Student: The target is HEAT repeat-containing taxis protein F from Methanocorpusculum: MISIPPEYLILLRSKDKEDRRLAAEKLGAAGPAAIEAVRSLLTDPEWRLRYCAAEIIGFTAEPAGIPLLTPLLSDEKDHVRYMAVKSLGRCGTMELEPVISPMLNDENPFVRRIAAWVLSGWKI

The starting nanobody is: QLQLVESGGGLVQAGGSMRLSCAASRNIINFIMGWHRQAPGKQRELVAKILMRAITYADSVKGRFTISRDNTKNTVYLQMNSLKVEDTAVYYCAALTEGETEPYWGQGTQVTVSS

Predicted structure:
Amino acid sequence: MISIPPEYLILLRSKDKEDRRLAAEKLGAAGPAAIEAVRSLLTDPEWRLRYCAAEIIGFTAEPAGIPLLTPLLSDEKDHVRYMAVKSLGRCGTMELEPVISPMLNDENPFVRRIAAWVLSGWKI
Amino acid sequence: QLQLVESGGGLVQAGGSMRLSCAASRNIINFIMGWHRQAPGKQRELVAKILMRAITYADSVKGRFTISRDNTKNTVYLQMNSLKVEDTAVYYCAALTEGETEPYWGQGTQVTVSS
């Protein structure tokens, strides 16, 4: 049984972005337990928490993350859409190409670039 | 600019094991990293690739080869067990840096499996 260390959940709210990144990476290593721990953050009004939850789910690389990340492709915040694309690249396979390809037309250039990266990575 | 240096190749008997290493010149945590190989007279083919915990293997190596990485050393490994003569090839490390569509390639390391 894998338990979630509470200190990493606290670090997700740190003002230091490297603390948040480290916490997300450590939480993601816990696999499916981390997905359940952050599920409610995917709809948090604060986009930074939605971003962190998407990143954590991506770090798990679990296919179970795919249905949780997919709705974030339409998130109002470009950072969240970016992380959703990136994390879907980590959790999914090329069968997600029809889901990711429309993001090549996103209004934000970084979202377009990460979508191209994900699609290219599935093909190499 | 990213540099990739493969090592660990050489001569091994069929049934044996060998571990390849690919040292990157900078942090690889957000990269798609992989191993490809090219046997004489054949096209380069994917062997294994890794993005975080997501791993893909070619069918011909599943169950025999394992890709892994050590982010503290910026290094990707290919553990090759139960080697066969048909695994003889030059093995290349590849990296697709975050946000790019063209991979970087190492210079390759020769693996020769003798019967």
């Amino acid at each position: 049984m894998i338990s979630i260390p509470p200190e990493y959940l606290i670090l997700l709210r740190s003002k230091d972005k490297e603390d948040r990144r480290l916490a997300a990476e450590k939480l993601g290593a816990a696999g499916p337990a981390a997905i359940e721990a952050v599920r409610s953050l995917l709809t948090d009004p604060e986009w930074r928490l939605r971003y962190c939850a998407a990143e954590i789910i991506g770090f798990t690389a679990e296919p179970a993350g795919i249905p949780l990340l997919t709705p974030l492709l339409s998130d109002e915040k470009d950072h969240v859409r970016y992380m959703a694309v990136k994390s879907l690249g980590r959790c999914g396979t090329m069968e997600l190409e029809p889901v990711i390809s429309p993001m090549l037309n996103d209004e934000n250039p970084f979202v377009r670039r990460i979508a191209a990266w994900v699609l290219s990575g599935w093909k190499i | 600019q990213l540099q990739l240096v493969e090592s660990g190749g050489g001569l091994v008997q069929a049934g044996g094991s060998m571990r390849l290493s690919c040292a990157a010149s900078r942090n690889i945590i957000n990269f798609i990293m992989g191993w490809h190989r090219q046997a004489p007279g054949k096209q380069r083919e994917l062997v294994a690739k890794i993005l975080m915990r997501a791993i893909t293997y070619a069918d011909s190596v599943k169950g025999r080869f394992t890709i892994s990485r050590d982010n503290t050393k910026n290094t990707v490994y290919l553990q090759m067990n139960s080697l066969k003569v048909e695994d003889t090839a030059v093995y290349y490390c590849a990296a697709l840096t975050e946000g790019e569509t063209e991979p970087y390639w190492g210079q390759g390391t020769q693996v020769t499996v003798s019967s």

Tutor: All structures and binding effects here come from predictions rather than measurements.

Student: Numbering each chain sequentially, how does the binder edit E98I affect the bound state?

Tutor: It is predicted to destabilise it. Glu98, in CDR3, forms a salt bridge with target Lys86, hydrogen-bonds to target Tyr82 and rests against target Ile114. Isoleucine's side chain can form neither polar bond, which probably explains the loss, though this design has no reliable pose.

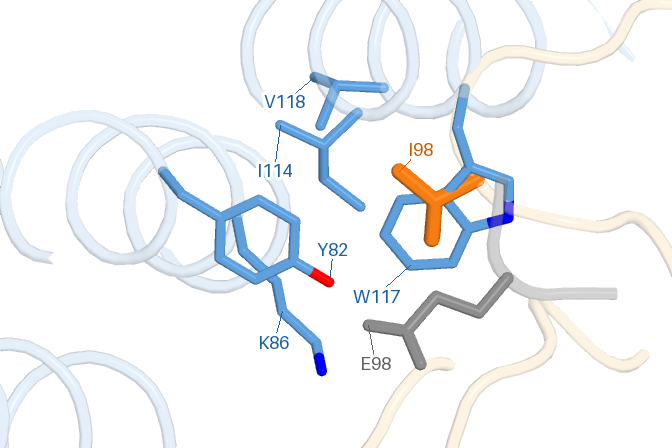
E98I beside target Tyr82, Lys86 and Ile114, with the old side chain gray, the new one orange and target residues blue. These views use one predicted model apiece and draw its polar contacts as dashes; the text goes by what most predictions agree on, which may be fewer bonds.

Student: Is E98W harmful or helpful?

Tutor: Harmful, the prediction suggests. Its placement is uncertain, but tryptophan's extra surface seems a poor exchange for a negative charge beside target Lys86.

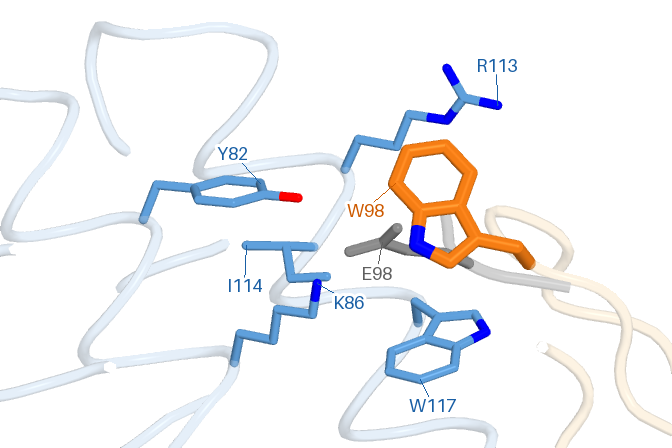
E98W among target Tyr82, Lys86 and Trp117.

Student: Does A54S compromise recognition of the target?

Tutor: No, predicted recognition is about the same. Ala54, in CDR2, only grazes target Ala61 and Arg90, so a small substitution may matter little. The serine design has no dependable pose, and the start remains the incumbent.

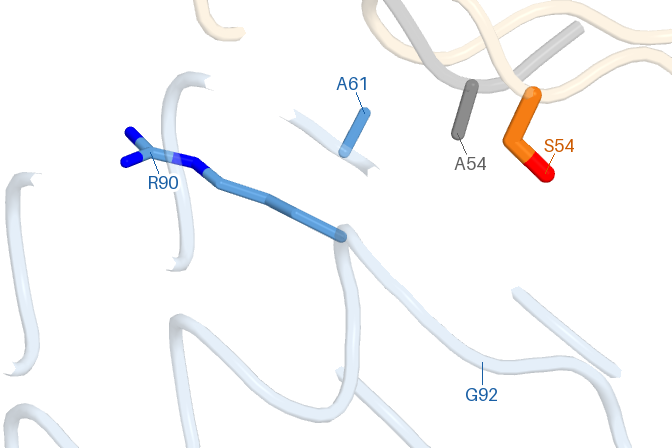
A54S near target Ala61 and Arg90.

Student: Would E100L hurt the binder's grip?

Tutor: Yes, it is expected to weaken binding. Glu100, in CDR3, forms a salt bridge with target Arg113. Leucine cannot pair with that charge, a plausible cause, although its own contacts are unresolved.

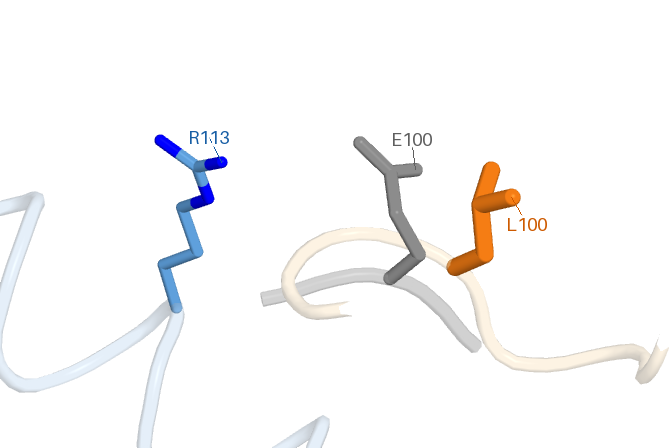
E100L beside target Arg113.

Student: What does E98D do to the bound state?

Tutor: The modelled complex is destabilised, with no clear pose. Aspartate keeps the charge but is one carbon shorter, so engaging target Tyr82 and Lys86 seems to require reach as well.

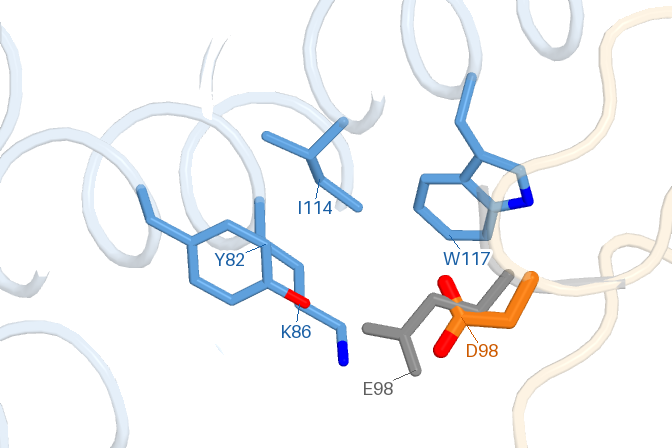
E98D with target Tyr82 and Lys86.

Student: Does K49W help or harm?

Tutor: It harms predicted binding. Lys49, in CDR2, hydrogen-bonds to the backbone of target Gly121 and Trp122 and lies against target Ile124. A rigid ring probably cannot substitute for that flexible, amine-tipped chain, though the new geometry is uncertain.

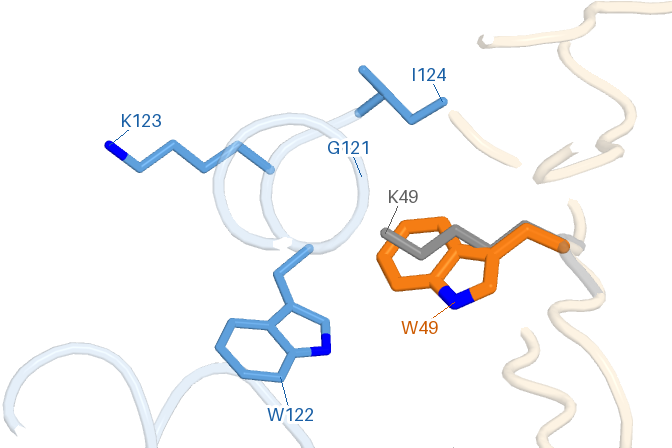
K49W near target Gly121, Trp122 and Ile124.

Student: Does T97E compromise recognition?

Tutor: No, predicted recognition improves greatly, and this design becomes the incumbent. Either residue at this CDR3 position makes a backbone hydrogen bond to target Trp117. Elsewhere, binder Asn30 loses its bond to target Arg90, and binder Glu98 stops packing against target Lys86 while keeping the salt bridge. These contacts do not explain the gain.

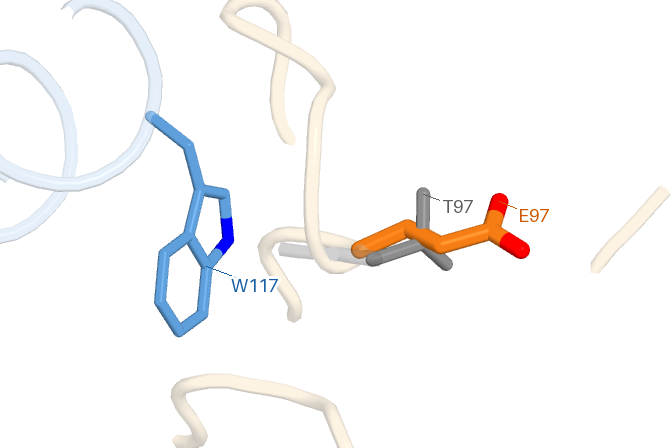
T97E beside target Trp117.

Student: With Glu97 carried forward, would T101N loosen the grip?

Tutor: Yes, computed binding is much weaker. Thr101, in CDR3, sits against target Ala116 and Ser120. The more polar asparagine lacks threonine's methyl group and may fit that patch poorly, but there is no trustworthy pose to check.

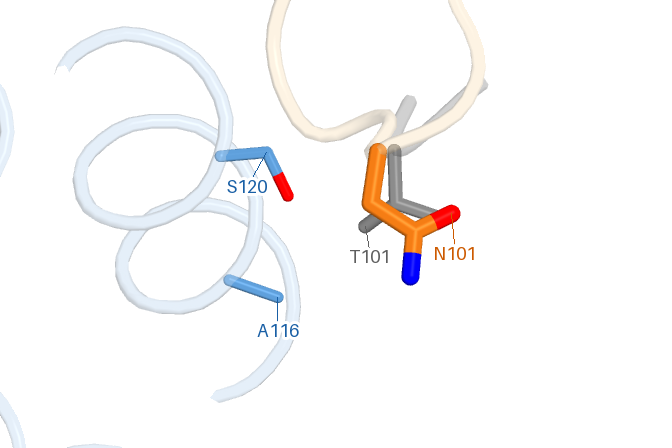
T101N near target Ala116 and Ser120.

Student: How would you characterise the impact of L51G?

Tutor: The bound state is strongly destabilised in the prediction. Leu51, in CDR2, nestles against target Arg90 and Trp117. The new arrangement is unclear, but glycine removes the side chain and frees the backbone, presumably costing that packing.

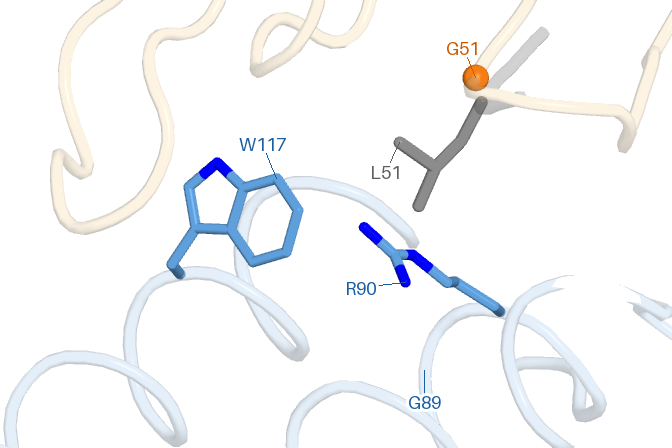
L51G with target Gly89, Arg90 and Trp117.

Student: Is L51F harmful or helpful?

Tutor: Very harmful, by prediction, and again without a settled pose. Phenylalanine is hydrophobic too, so the space by target Arg90 and Trp117 may select for leucine's size and shape.

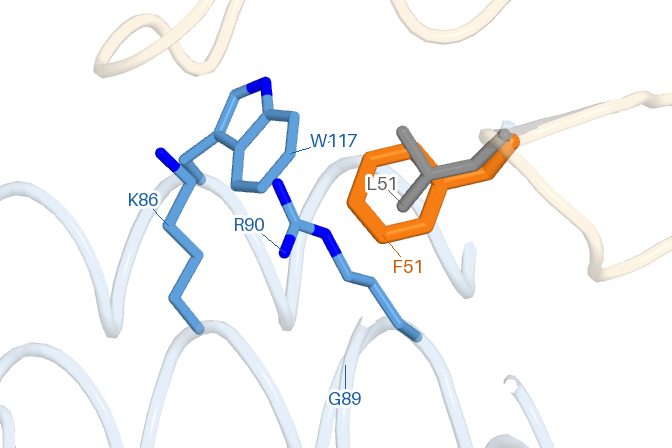
L51F beside target Arg90 and Trp117.

Student: Does E98R impair recognition?

Tutor: Yes, predicted recognition suffers badly. In the incumbent, Glu98 bonds to target Tyr82 and Lys86 and leans on target Ile114 and Trp117. Arginine cannot be placed confidently, but its positive charge would likely repel that lysine.

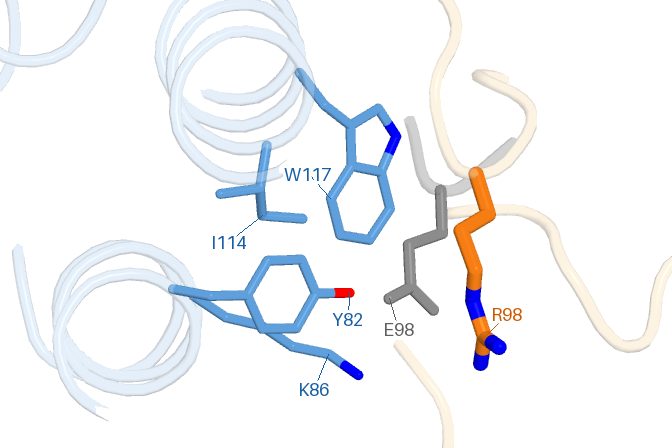
E98R among target Tyr82, Lys86, Ile114 and Trp117.

Student: Would M52T hurt the grip?

Tutor: No, it is predicted to improve it, and Thr52 joins Glu97 in the incumbent. In CDR2, Met52 lies against target Phe59, whereas Thr52 meets target Arg90 in a shifted pose. In CDR1, Ile29 takes over the contact with target Phe59, while Asn27 and Asn30 gain hydrogen bonds to target Glu25 and Lys86, respectively.

In exchange, binder Lys49 loses its bonds to the backbone of target Gly121 and Trp122, and binder Leu51 leaves target Arg90. The shorter side chain may help by letting CDR1 settle onto the target.

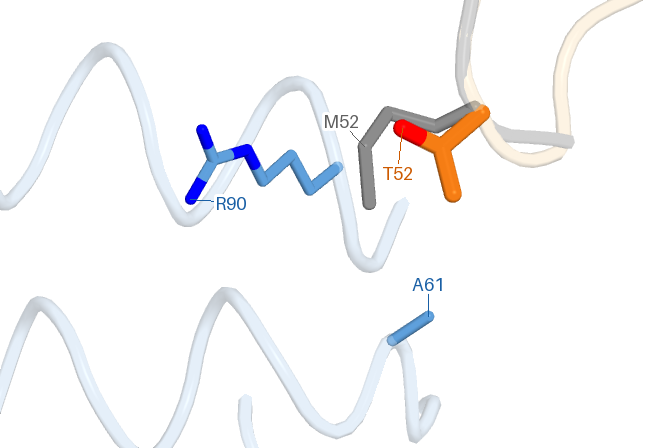
M52T near target Ala61 and Arg90.

Student: How does G99S affect the bound state?

Tutor: It is computed to be less stable. Gly99, in CDR3, brushes target Arg113, Ile114 and Trp117, while serine brushes only the arginine. Binder Thr56 gains a bond to the backbone of target Trp122, and binder Glu98 gains packing against target Ile114, so the contacts offer no clear reason for the decline.

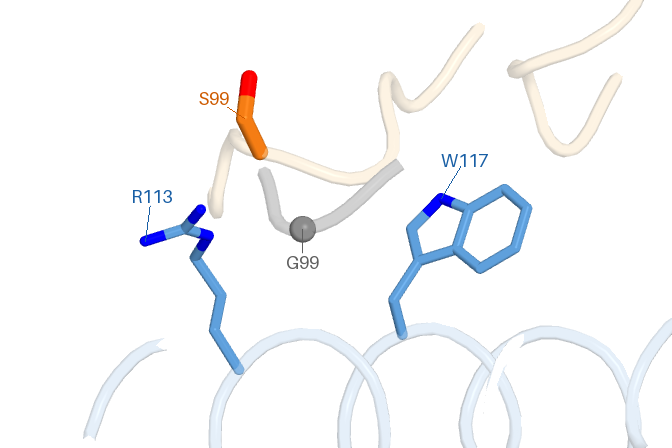
G99S beside target Arg113 and Trp117.

Student: Is L51I helpful or harmful?

Tutor: Very harmful to modelled binding. Leu51 now fits against target Gly89, Trp117 and Val118, whereas isoleucine meets target Arg90 and Trp117 as the pose moves. Binder Lys49 regains its bond to target Gly121, and binder Thr52 touches target Phe59 and bonds to target Arg90, but the CDR1 contacts that came with M52T disappear. Branching closer to the backbone may disturb how the whole binder sits.

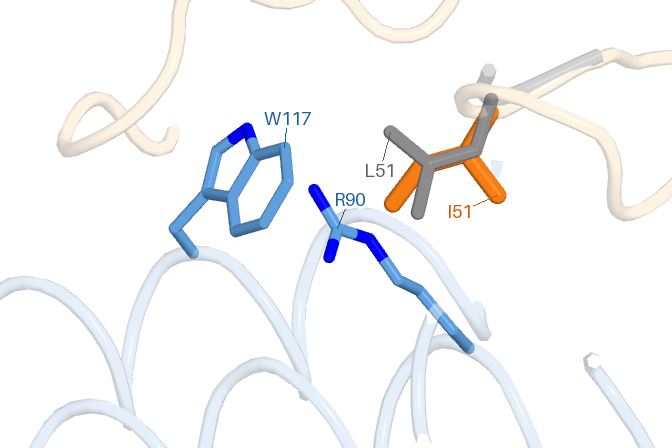
L51I with target Arg90 and Trp117.

Student: Does G99E compromise recognition?

Tutor: Yes, predicted recognition worsens. Glutamate adds a hydrogen bond to target Tyr82 and packs against it and target Arg113, so added contacts are no guarantee of improvement. Since serine also does worse, the loop may need glycine's backbone freedom.

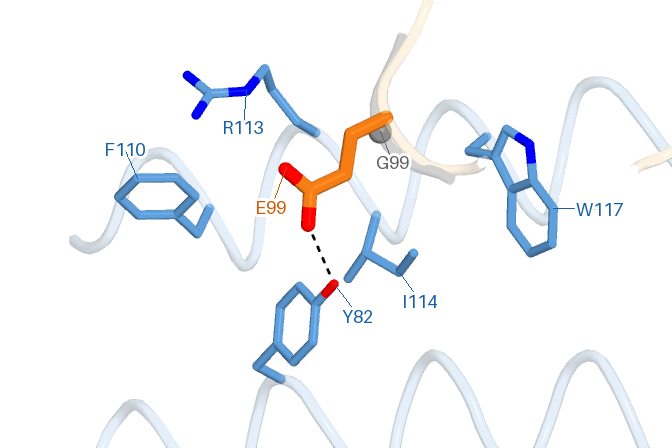
G99E near target Tyr82, Phe110 and Arg113.

Student: Would A58Q weaken the grip?

Tutor: No, binding is expected to hold steady, and the incumbent stays. Ala58, in CDR2, only skims target Ile124, and glutamine finds no lasting contact, suggesting a peripheral position. Binder Asn27 loses its bond to target Glu25 at no evident cost.

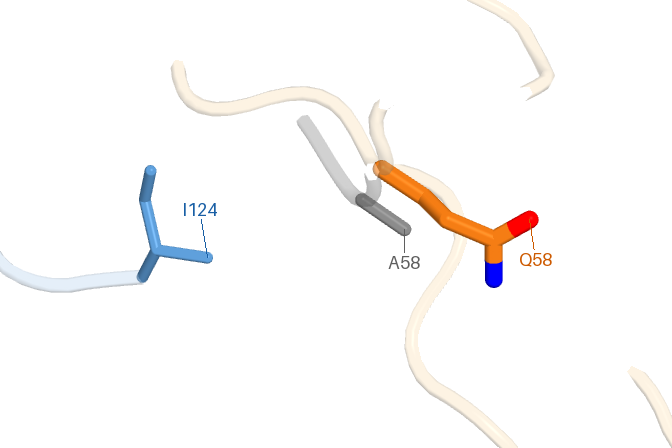
A58Q beside target Ile124.

Student: What is the impact of E97T on the bound state?

Tutor: It is predicted to be greatly destabilised. The backbone bond to target Trp117 survives, but the pose changes. Binder Asn27 and Asn30 lose their bonds to target Glu25 and Lys86, binder Lys49 switches from the backbone of target Ser120 back to Gly121 and Trp122, and binder Leu51 returns to target Arg90. Glutamate is thus favored with either residue at binder position 52, though its own contact does not reveal why.

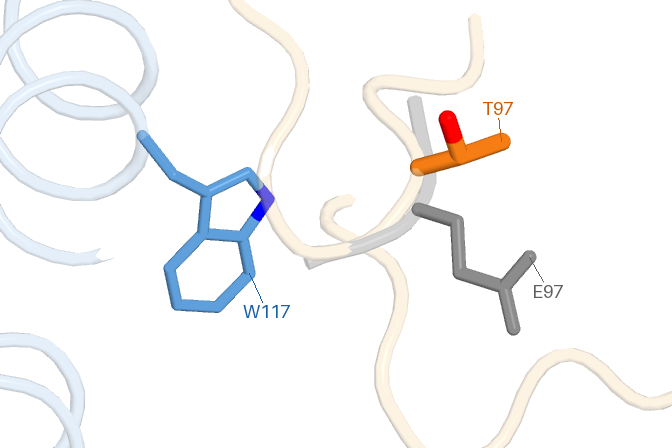
E97T beside target Trp117.

Student: Which design is best overall?

Tutor: The one carrying T97E and M52T, which is predicted to bind far better than the start, with moderate confidence in its interface: QLQLVESGGGLVQAGGSMRLSCAASRNIINFIMGWHRQAPGKQRELVAKILTRAITYADSVKGRFTISRDNTKNTVYLQMNSLKVEDTAVYYCAALEEGETEPYWGQGTQVTVSS

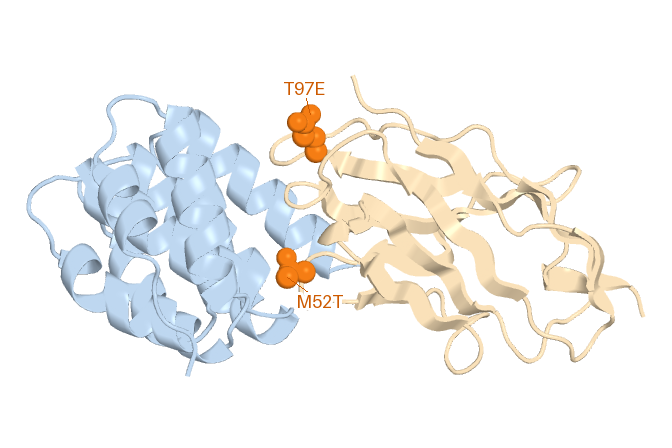
The final complex, with the target pale blue, the binder pale orange and the T97E and M52T side chains as orange spheres.

Student: What does this target want from a binder?

Tutor: The predictions favor hydrophobic packing around target Trp117, supplied by binder Ile32, Leu51 and Leu96, alongside binder Glu98, whose charge and length suit target Lys86 and Tyr82. They also favor glutamate at binder position 97 and the compact threonine at 52, with CDR1 reaching target Glu25, Phe59 and Lys86.

On the binder, they support keeping the flexible Gly99, as well as Lys49's amine, Glu100's charge and the small Thr101, although those three each rest on one substitution made before the pose shifted. Positions 54 and 58 appear more tolerant. The predictions argue against shortening Glu98, removing or reversing its charge, adding a side chain at 99, or reshaping Leu51, even to its isomer isoleucine.